# Side-chain swaps in a minibinder against a Pedobacter PepSY-like protein

The target is a beta-lactamase-inhibitor-like PepSY-like domain-containing protein from Pedobacter.

Target sequence: MKKQMFFLLLCGLVSLLGMNSTSAQIKLSEVTILGTASRTVVTNAVSKSFNELFKDAIAPQWYEVNKRYVVNFIMNDQKNRAVFTKGGSLVYHLVYAAENEIPEDVKSIVKDKYPDYKITFSVQVEQGDAKVWFINVEDATKILILKVYNDEMTVVNTIKKA

Starting binder: DLYERQRELFKVFVEIAKKNGYLLDPSEENFEIFRAFSALRYGVGRSLSAIEKLREKILKMDREEVEQFIFDMFFHHQLHNQ

A model of the two together, with the target as the first chain:
Amino acid sequence: MKKQMFFLLLCGLVSLLGMNSTSAQIKLSEVTILGTASRTVVTNAVSKSFNELFKDAIAPQWYEVNKRYVVNFIMNDQKNRAVFTKGGSLVYHLVYAAENEIPEDVKSIVKDKYPDYKITFSVQVEQGDAKVWFINVEDATKILILKVYNDEMTVVNTIKKA
Amino acid sequence: DLYERQRELFKVFVEIAKKNGYLLDPSEENFEIFRAFSALRYGVGRSLSAIEKLREKILKMDREEVEQFIFDMFFHHQLHNQ
């Protein structure tokens, strides 16, 4: 069960992906999903782990989703999300990045292949020692969802525009 | 059966996406991606009430909300496969 539980716990994360613009505030209000996510107070173990891992975090907002604790917070002027077990173990960490915050080696791979596309979204997914970048590039006809990991890039989905 | 209701909901979403300028292929693969995401995010696998609430939301979506939903369901799917 390598990553399957992580995806289930990250459902609320995806709703924050629209925070790149003024309309992103509407998407934030939808972090609480129907019947599954609610504002919560976390255990001492989770609170201690969070404070040790993310010392510079501000404005944490906690939710319980599917027996996991999800926290949205700001750190280094970036939106972050972390998912914890009730015992305080970090399951997943996401860092939302503007284009200028993408590592140059990652950004170069994307721009070399798609020089005429605009980067419209990026997030680093961290689990253990693994850091995976998901980057959207967009032109007039489509959005490409790119995954960059270990200097390899794949197109994992295409969203066609009418 | 909640499964069939979810399939009808997916068909509604595909039409709303097209109205908002996005071509989501109505394939079985995309239906299953939609179903898994909406079950987890919105609880549609648990009750007809959850399905109807999501339907009402879908019918009112603007272009940005449709784009976000399509991205979210694919992103959730990709994280599941990694």
């Amino acid at each position: 069960m390598k990553k399957q539980m992580f995806f289930l716990l990250l459902c609320g994360l995806v709703s924050l992906l629209g925070m790149n613009s003024t309309s992103a505030q509407i998407k934030l209000s939808e972090v609480t999903i129907l019947g599954t996510a609610s504002r919560t107070v976390v255990t001492n173990a989770v609170s201690k782990s969070f404070n040790e891992l993310f010392k510079d975090a501000i404005a944490p907002q906690w939710y319980e989703v599917n027996k996991r604790y999800v926290v949205n917070f700001i750190m280094n002027d970036q939106k972050n999300r972390a998912v914890f077990t009730k015992g305080g173990s970090l399951v997943y960490h996401l860092v939302y990045a503007a284009e200028n915050e993408i590592p140059e080696d990652v950004k170069s791979i994307v721009k070399d292949k798609y020089p005429d596309y605009k980067i419209t979204f990026s997030v680093q997914v961290e689990q253990g020692d693994a850091k995976v970048w998901f980057i959207n590039v967009e032109d007039a006809t489509k959005i490409l969802i790119l995954k960059v990991y270990n200097d390899e890039m794949t197109v994992v989905n295409t969203i066609k525009k009418a | 059966d909640l499964y069939e209701r979810q399939r009808e909901l997916f068909k509604v979403f595909v039409e709303i996406a097209k109205k908002n300028g996005y071509l989501l292929d109505p394939s079985e693969e995309n239906f299953e991606i939609f179903r898994a995401f909406s079950a987890l995010r919105y609880g549609v696998g648990r009750s007809l009430s959850a399905i109807e609430k999501l339907r009402e939301k879908i019918l009112k979506m603007d272009r940005e909300e449709v784009e976000q939903f399509i991205f979210d369901m694919f992103f959730h799917h990709q994280l599941h496969n990694q």

All structures and binding outcomes here are computational estimates, and none has been measured.

## Helix 4 and the binder's loop

Round 1 tests E65->K, reversing a charge on the binder's helix 4 that has no lasting contact with the target. With this swap, predicted affinity stays about where it was. The lysine finds no partner either, which probably explains the indifference. The starting design remains the baseline, the best design so far.

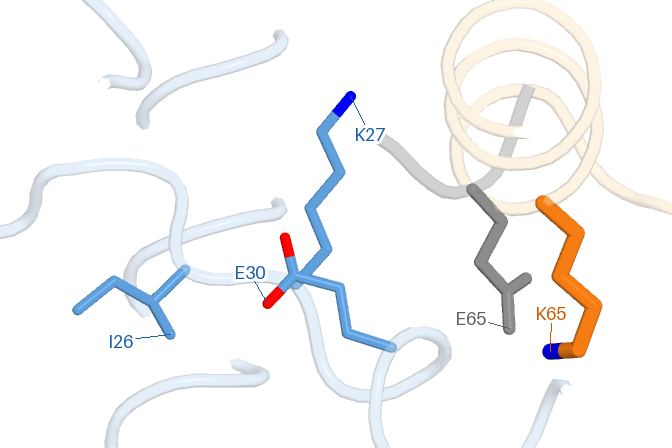
E65->K near target I26, K27 and E30, with the old side chain gray, the new one orange and target residues blue. These views use one predicted model apiece and draw its polar contacts as dashes; the discussion ignores those that don't recur across predictions.

Round 2 combines L23->N/E65->V. In the binder's loop, L23 lies against target K160 and A162 and shares a backbone hydrogen bond with K160, while E65 has no partner. Predicted binding worsens. Asparagine keeps those loop contacts and valine adds none. Lost hydrophobic surface at position 23 is a plausible cause, but the two swaps cannot be separated.

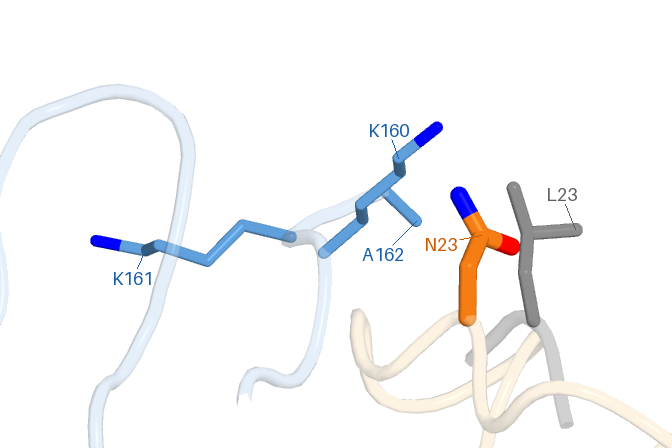
L23->N beside target K160, K161 and A162.

Round 3 makes D72->E, lengthening a helix 4 residue that does not engage the target. Taken on its own, the swap appears to favor binding in the model. Glutamate rests against target Y96 and hydrogen-bonds to it, so one extra methylene probably brings the carboxylate within reach. The binder also shifts, and its R63 forms a salt bridge with target E138. D72->E joins the baseline.

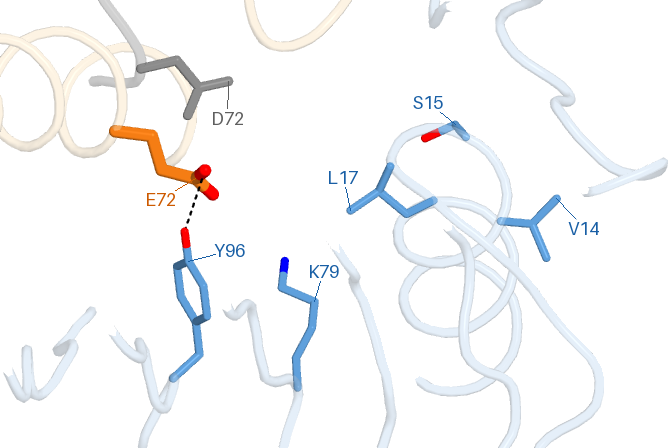
D72->E with target Y96 and K79 among its neighbors.

Round 4 tries R63->Y on helix 4, where the arginine pairs with target E138 but also sits near the positive target K161. Predicted affinity falls sharply. No reliable bound arrangement emerges, so although losing the salt bridge may matter in this sequence, there are no contacts from which to judge the tyrosine.

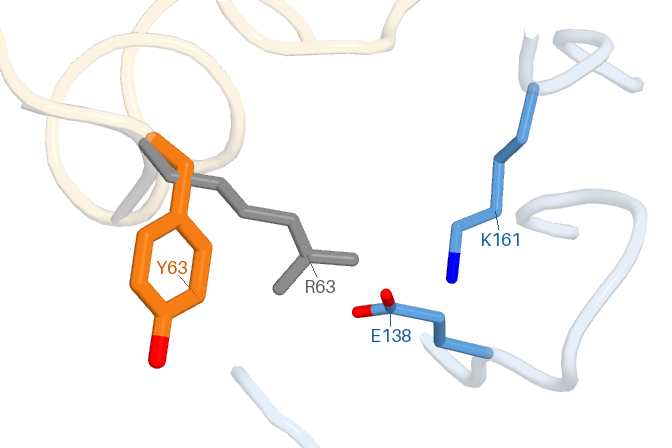
R63->Y laid onto the earlier design's pose, beside target E138 and K161.

Round 5 applies Y22->S to the loop, where tyrosine leans on target I143 and K161. Modelled binding worsens greatly, and the binder cannot be placed with confidence. Serine is probably too small and polar to cover the hydrophobic I143.

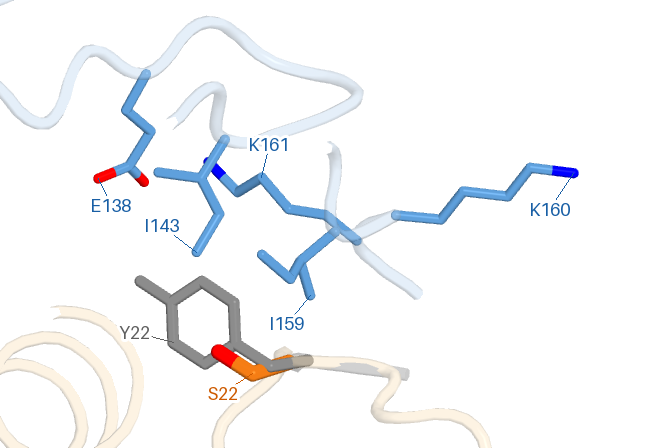
Y22->S near target I143, I159 and K161.

## Contacts with the target's strands and tail

Round 6 introduces L79->Y near the end of helix 4, where leucine touches target Y92. By itself, the swap is predicted to disfavor binding strongly. Tyrosine meets target F134 instead and the binder moves, suggesting that the larger ring does not fit the leucine's place.

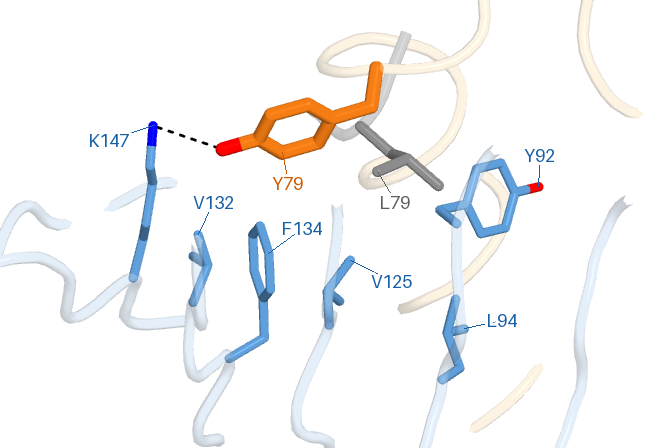
L79->Y among target Y92, L94, V125 and F134.

Round 7 pairs L23->M/F74->L. In the baseline, L23 lies along the target's tail from K160 to A162, and F74 on helix 4 covers target I145, N157 and I159. With the pair, expected affinity drops steeply. Methionine retains only K160, and leucine no longer reaches I159. Either loss could be responsible.

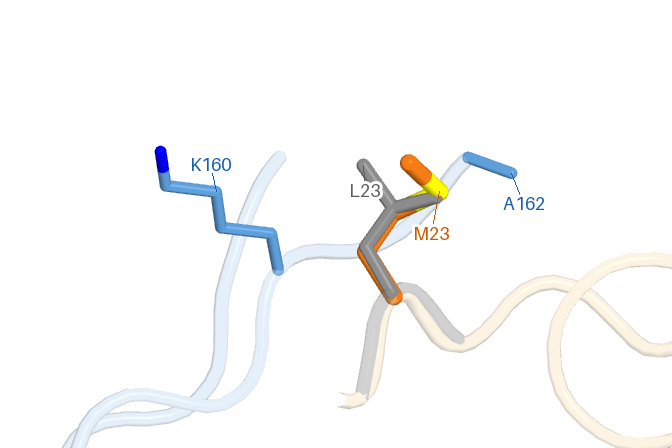
L23->M beside target K160 and A162, with the old binder laid onto the new pose.

Round 8 changes only the leucine along that tail, with L23->Q. Computed binding becomes far worse, and the model settles on no dependable pose. Together with the earlier variants, this suggests that the site prefers leucine's branched, nonpolar shape.

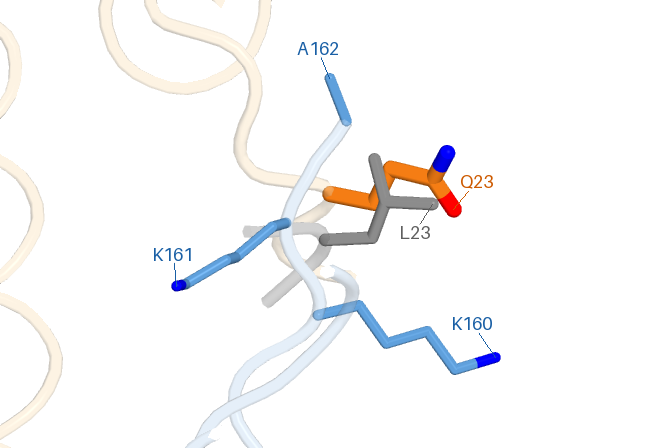
L23->Q with target K160, K161 and A162.

Round 9 tests F74->N, replacing the ring over target I145, N157 and I159 with a small amide. Taken alone, it appears to disfavor binding heavily in the prediction. Asparagine hydrogen-bonds to N157 and touches target V156 while losing I159. The new bond apparently cannot repay the loss of a broad hydrophobic surface.

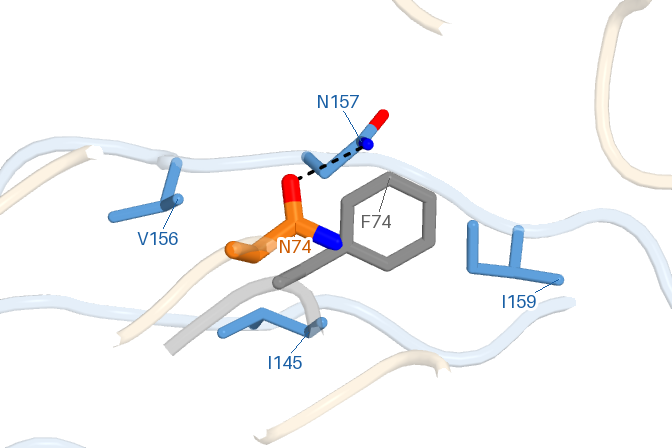
F74->N against target I145, V156, N157 and I159.

Round 10 makes I70->F at a helix 4 position that rests on target I159. Modelled affinity falls a long way. With no trustworthy pose to inspect, the cause is uncertain, though a rigid ring may crowd a space that suits isoleucine.

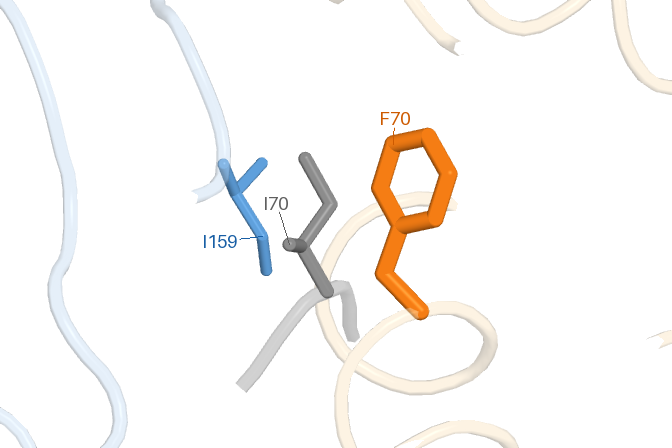
I70->F next to target I159.

Round 11 adds a hydroxyl through F75->Y. This helix 4 phenylalanine nestles among target L94, V123, V125 and F134. Binding is predicted to worsen severely. Tyrosine keeps F134 but trades the aliphatic partners for target F121, probably because a hydroxyl is costly to bury in such a greasy patch.

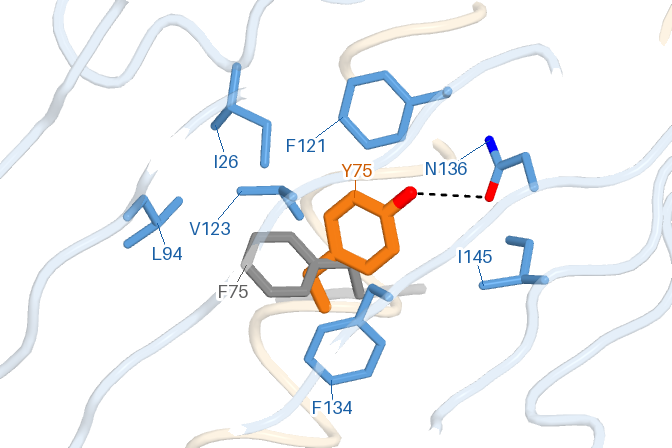
F75->Y among target L94, F121, V123 and F134.

Round 12 returns to the ring covering target I145, N157 and I159, with F74->T. On its own, this swap is computed to be strongly unfavorable. Like asparagine, threonine gains target V156 and a hydrogen bond to N157 but gives up I159. Every smaller residue tried here belongs to a much poorer variant, which points to a need for aromatic bulk.

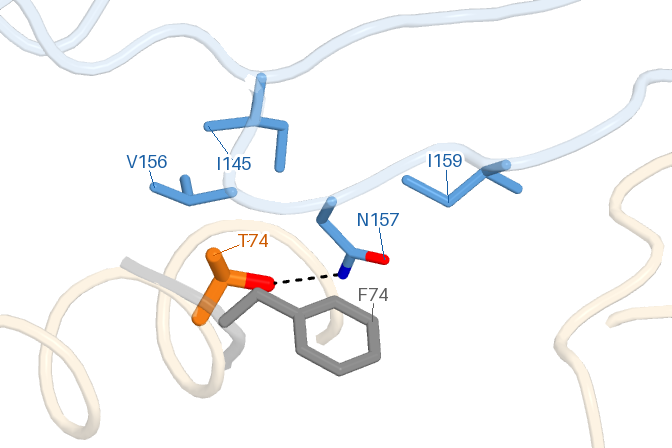
F74->T against target I145, V156, N157 and I159.

## The polar edge and the helix behind it

Round 13 tries E67->I on helix 4. The glutamate hydrogen-bonds to target T120 and N136 and touches target F121 and I143, although it lies near the like-charged target E138. With the swap, predicted affinity falls. Isoleucine keeps only F121, so the lost contacts seem to outweigh any relief from repulsion.

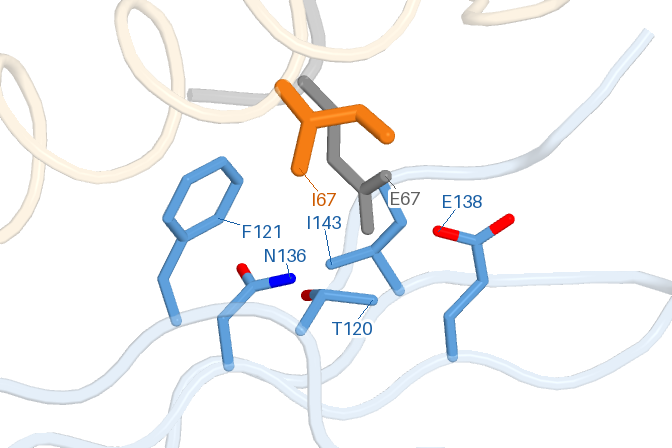
E67->I near target T120, F121, N136, E138 and I143.

Round 14 places A50->P in helix 3, at a position without a persistent target contact. Modelled binding worsens. Proline has no partner either, so direct contacts do not explain the result. It may distort the helix, since it lacks a backbone amide hydrogen.

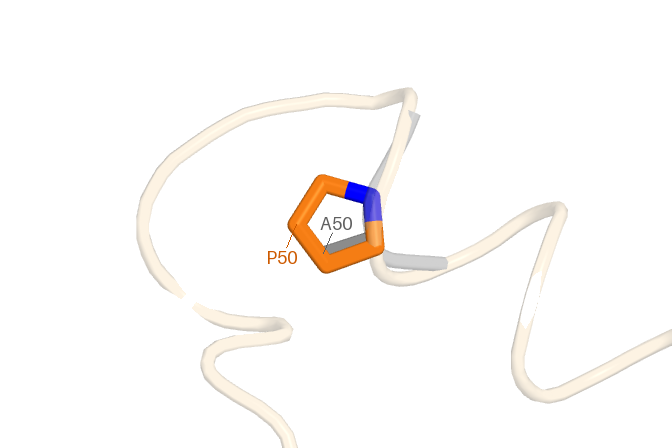
A50->P with the old binder laid onto the new pose and no target residue close enough to draw.

## Around target I143, E138 and V65

Round 15 makes Y22->I, replacing the loop tyrosine that contacts target I143 and K161. Taken on its own, it appears to favor binding strongly in the model. Isoleucine touches just I143, and the shifted binder loses the hydrogen bond from its E67 to target T120. No added contact explains the gain. Given the serine result, a reasonable inference is that the site needs hydrophobic bulk and accommodates a compact branched chain better than a ring. Y22->I joins D72->E in the baseline.

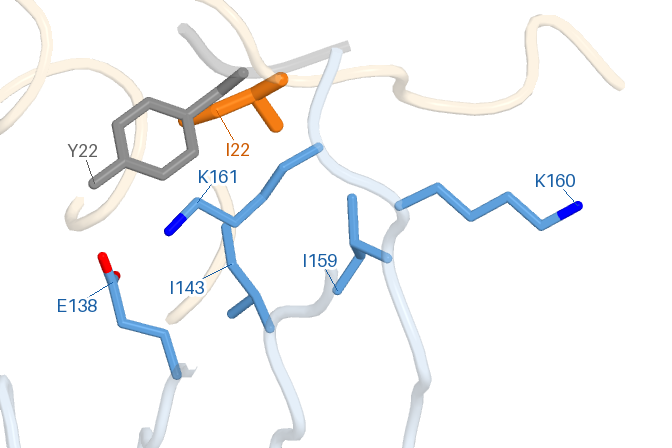
Y22->I near target I143, I159 and K161.

Round 16 combines R63->Y/F75->L on helix 4. R63 still pairs with target E138 close to target K161, while F75 now contacts target L94, Y96, V123 and F134. With both swaps, predicted affinity rises, and both enter the baseline.

Tyrosine lies against E138 and K161 and hydrogen-bonds to each, plausibly serving both charges without arginine's repulsion. Leucine keeps V123 and F134, and the binder's L79 picks up L94. Neither swap can take sole credit. Because R63->Y fares so poorly in round 4, its effect seems to depend on context, perhaps on the binder's I22, L75 or both.

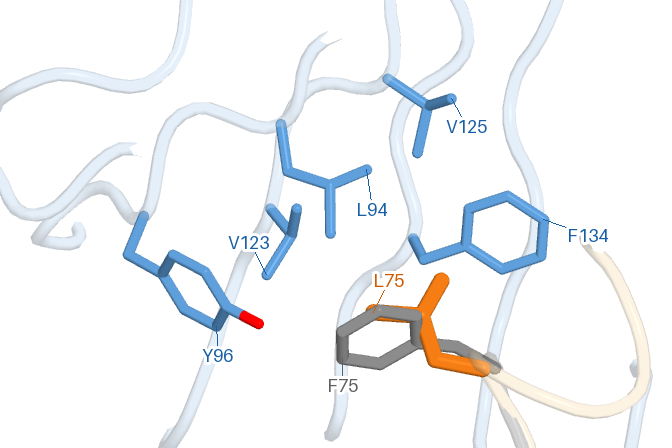
F75->L among target L94, Y96, V123, V125 and F134, with the old binder laid onto the new pose.

Round 17 tests L40->Q on helix 2, where leucine touches target V65. Predicted binding roughly holds. Glutamine makes the same contact, suggesting that this spot tolerates a polar side chain. The baseline keeps L40.

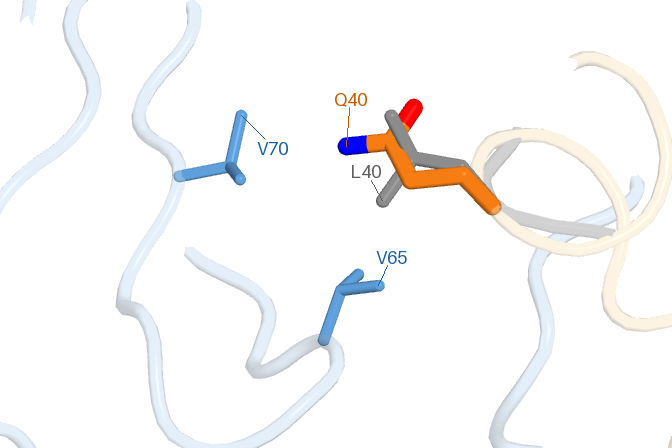
L40->Q beside target V65 and V70, with the old binder laid onto the new pose.

## The whole interface

The best design of the series carries Y22->I/R63->Y/D72->E/F75->L. It is predicted to bind far better than the start, with a confidently modelled interface.

Its sequence: DLYERQRELFKVFVEIAKKNGILLDPSEENFEIFRAFSALRYGVGRSLSAIEKLREKILKMDYEEVEQFIFEMFLHHQLHNQ

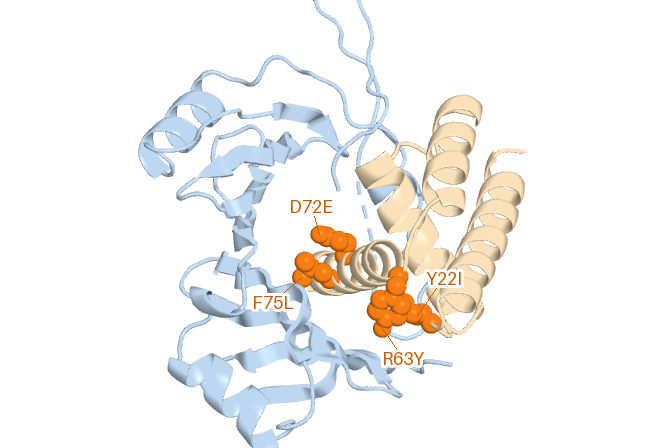
The whole final complex, with the target pale blue, the binder pale orange and side chains that differ from the start as orange spheres.

The predictions favor a binder that lays a hydrophobic helix face across the target's strands. On that face, I70 meets target I159, F74 covers target I145 and N157, L75 meets target V123 and F134, and L79 reaches target Y92, L94 and V125. The binder's F71 sits centrally, against target residues including F121 and I145, though no round tests it. Position 74 appears to need a large ring, position 75 a nonpolar side chain, and positions 70 and 79 branched aliphatic ones.

In the binder's loop, the models prefer isoleucine at 22 against target I143 and leucine at 23 along the target's tail, where backbone hydrogen bonds also hold the loop. Polar groups are favored where they reach a partner: binder E72 to target Y96, binder E67 to target N136 and, in the company of I22 and L75, binder Y63 to target E138 and K161. Binder positions 65 and 40 tolerate lysine and glutamine, respectively.

The predictions argue against polar replacements at binder positions 22, 23 and 74, aromatic rings at 70 and 79, a hydroxyl on the ring at 75, removal of the hydrogen-bonding group at 67, and proline at 50.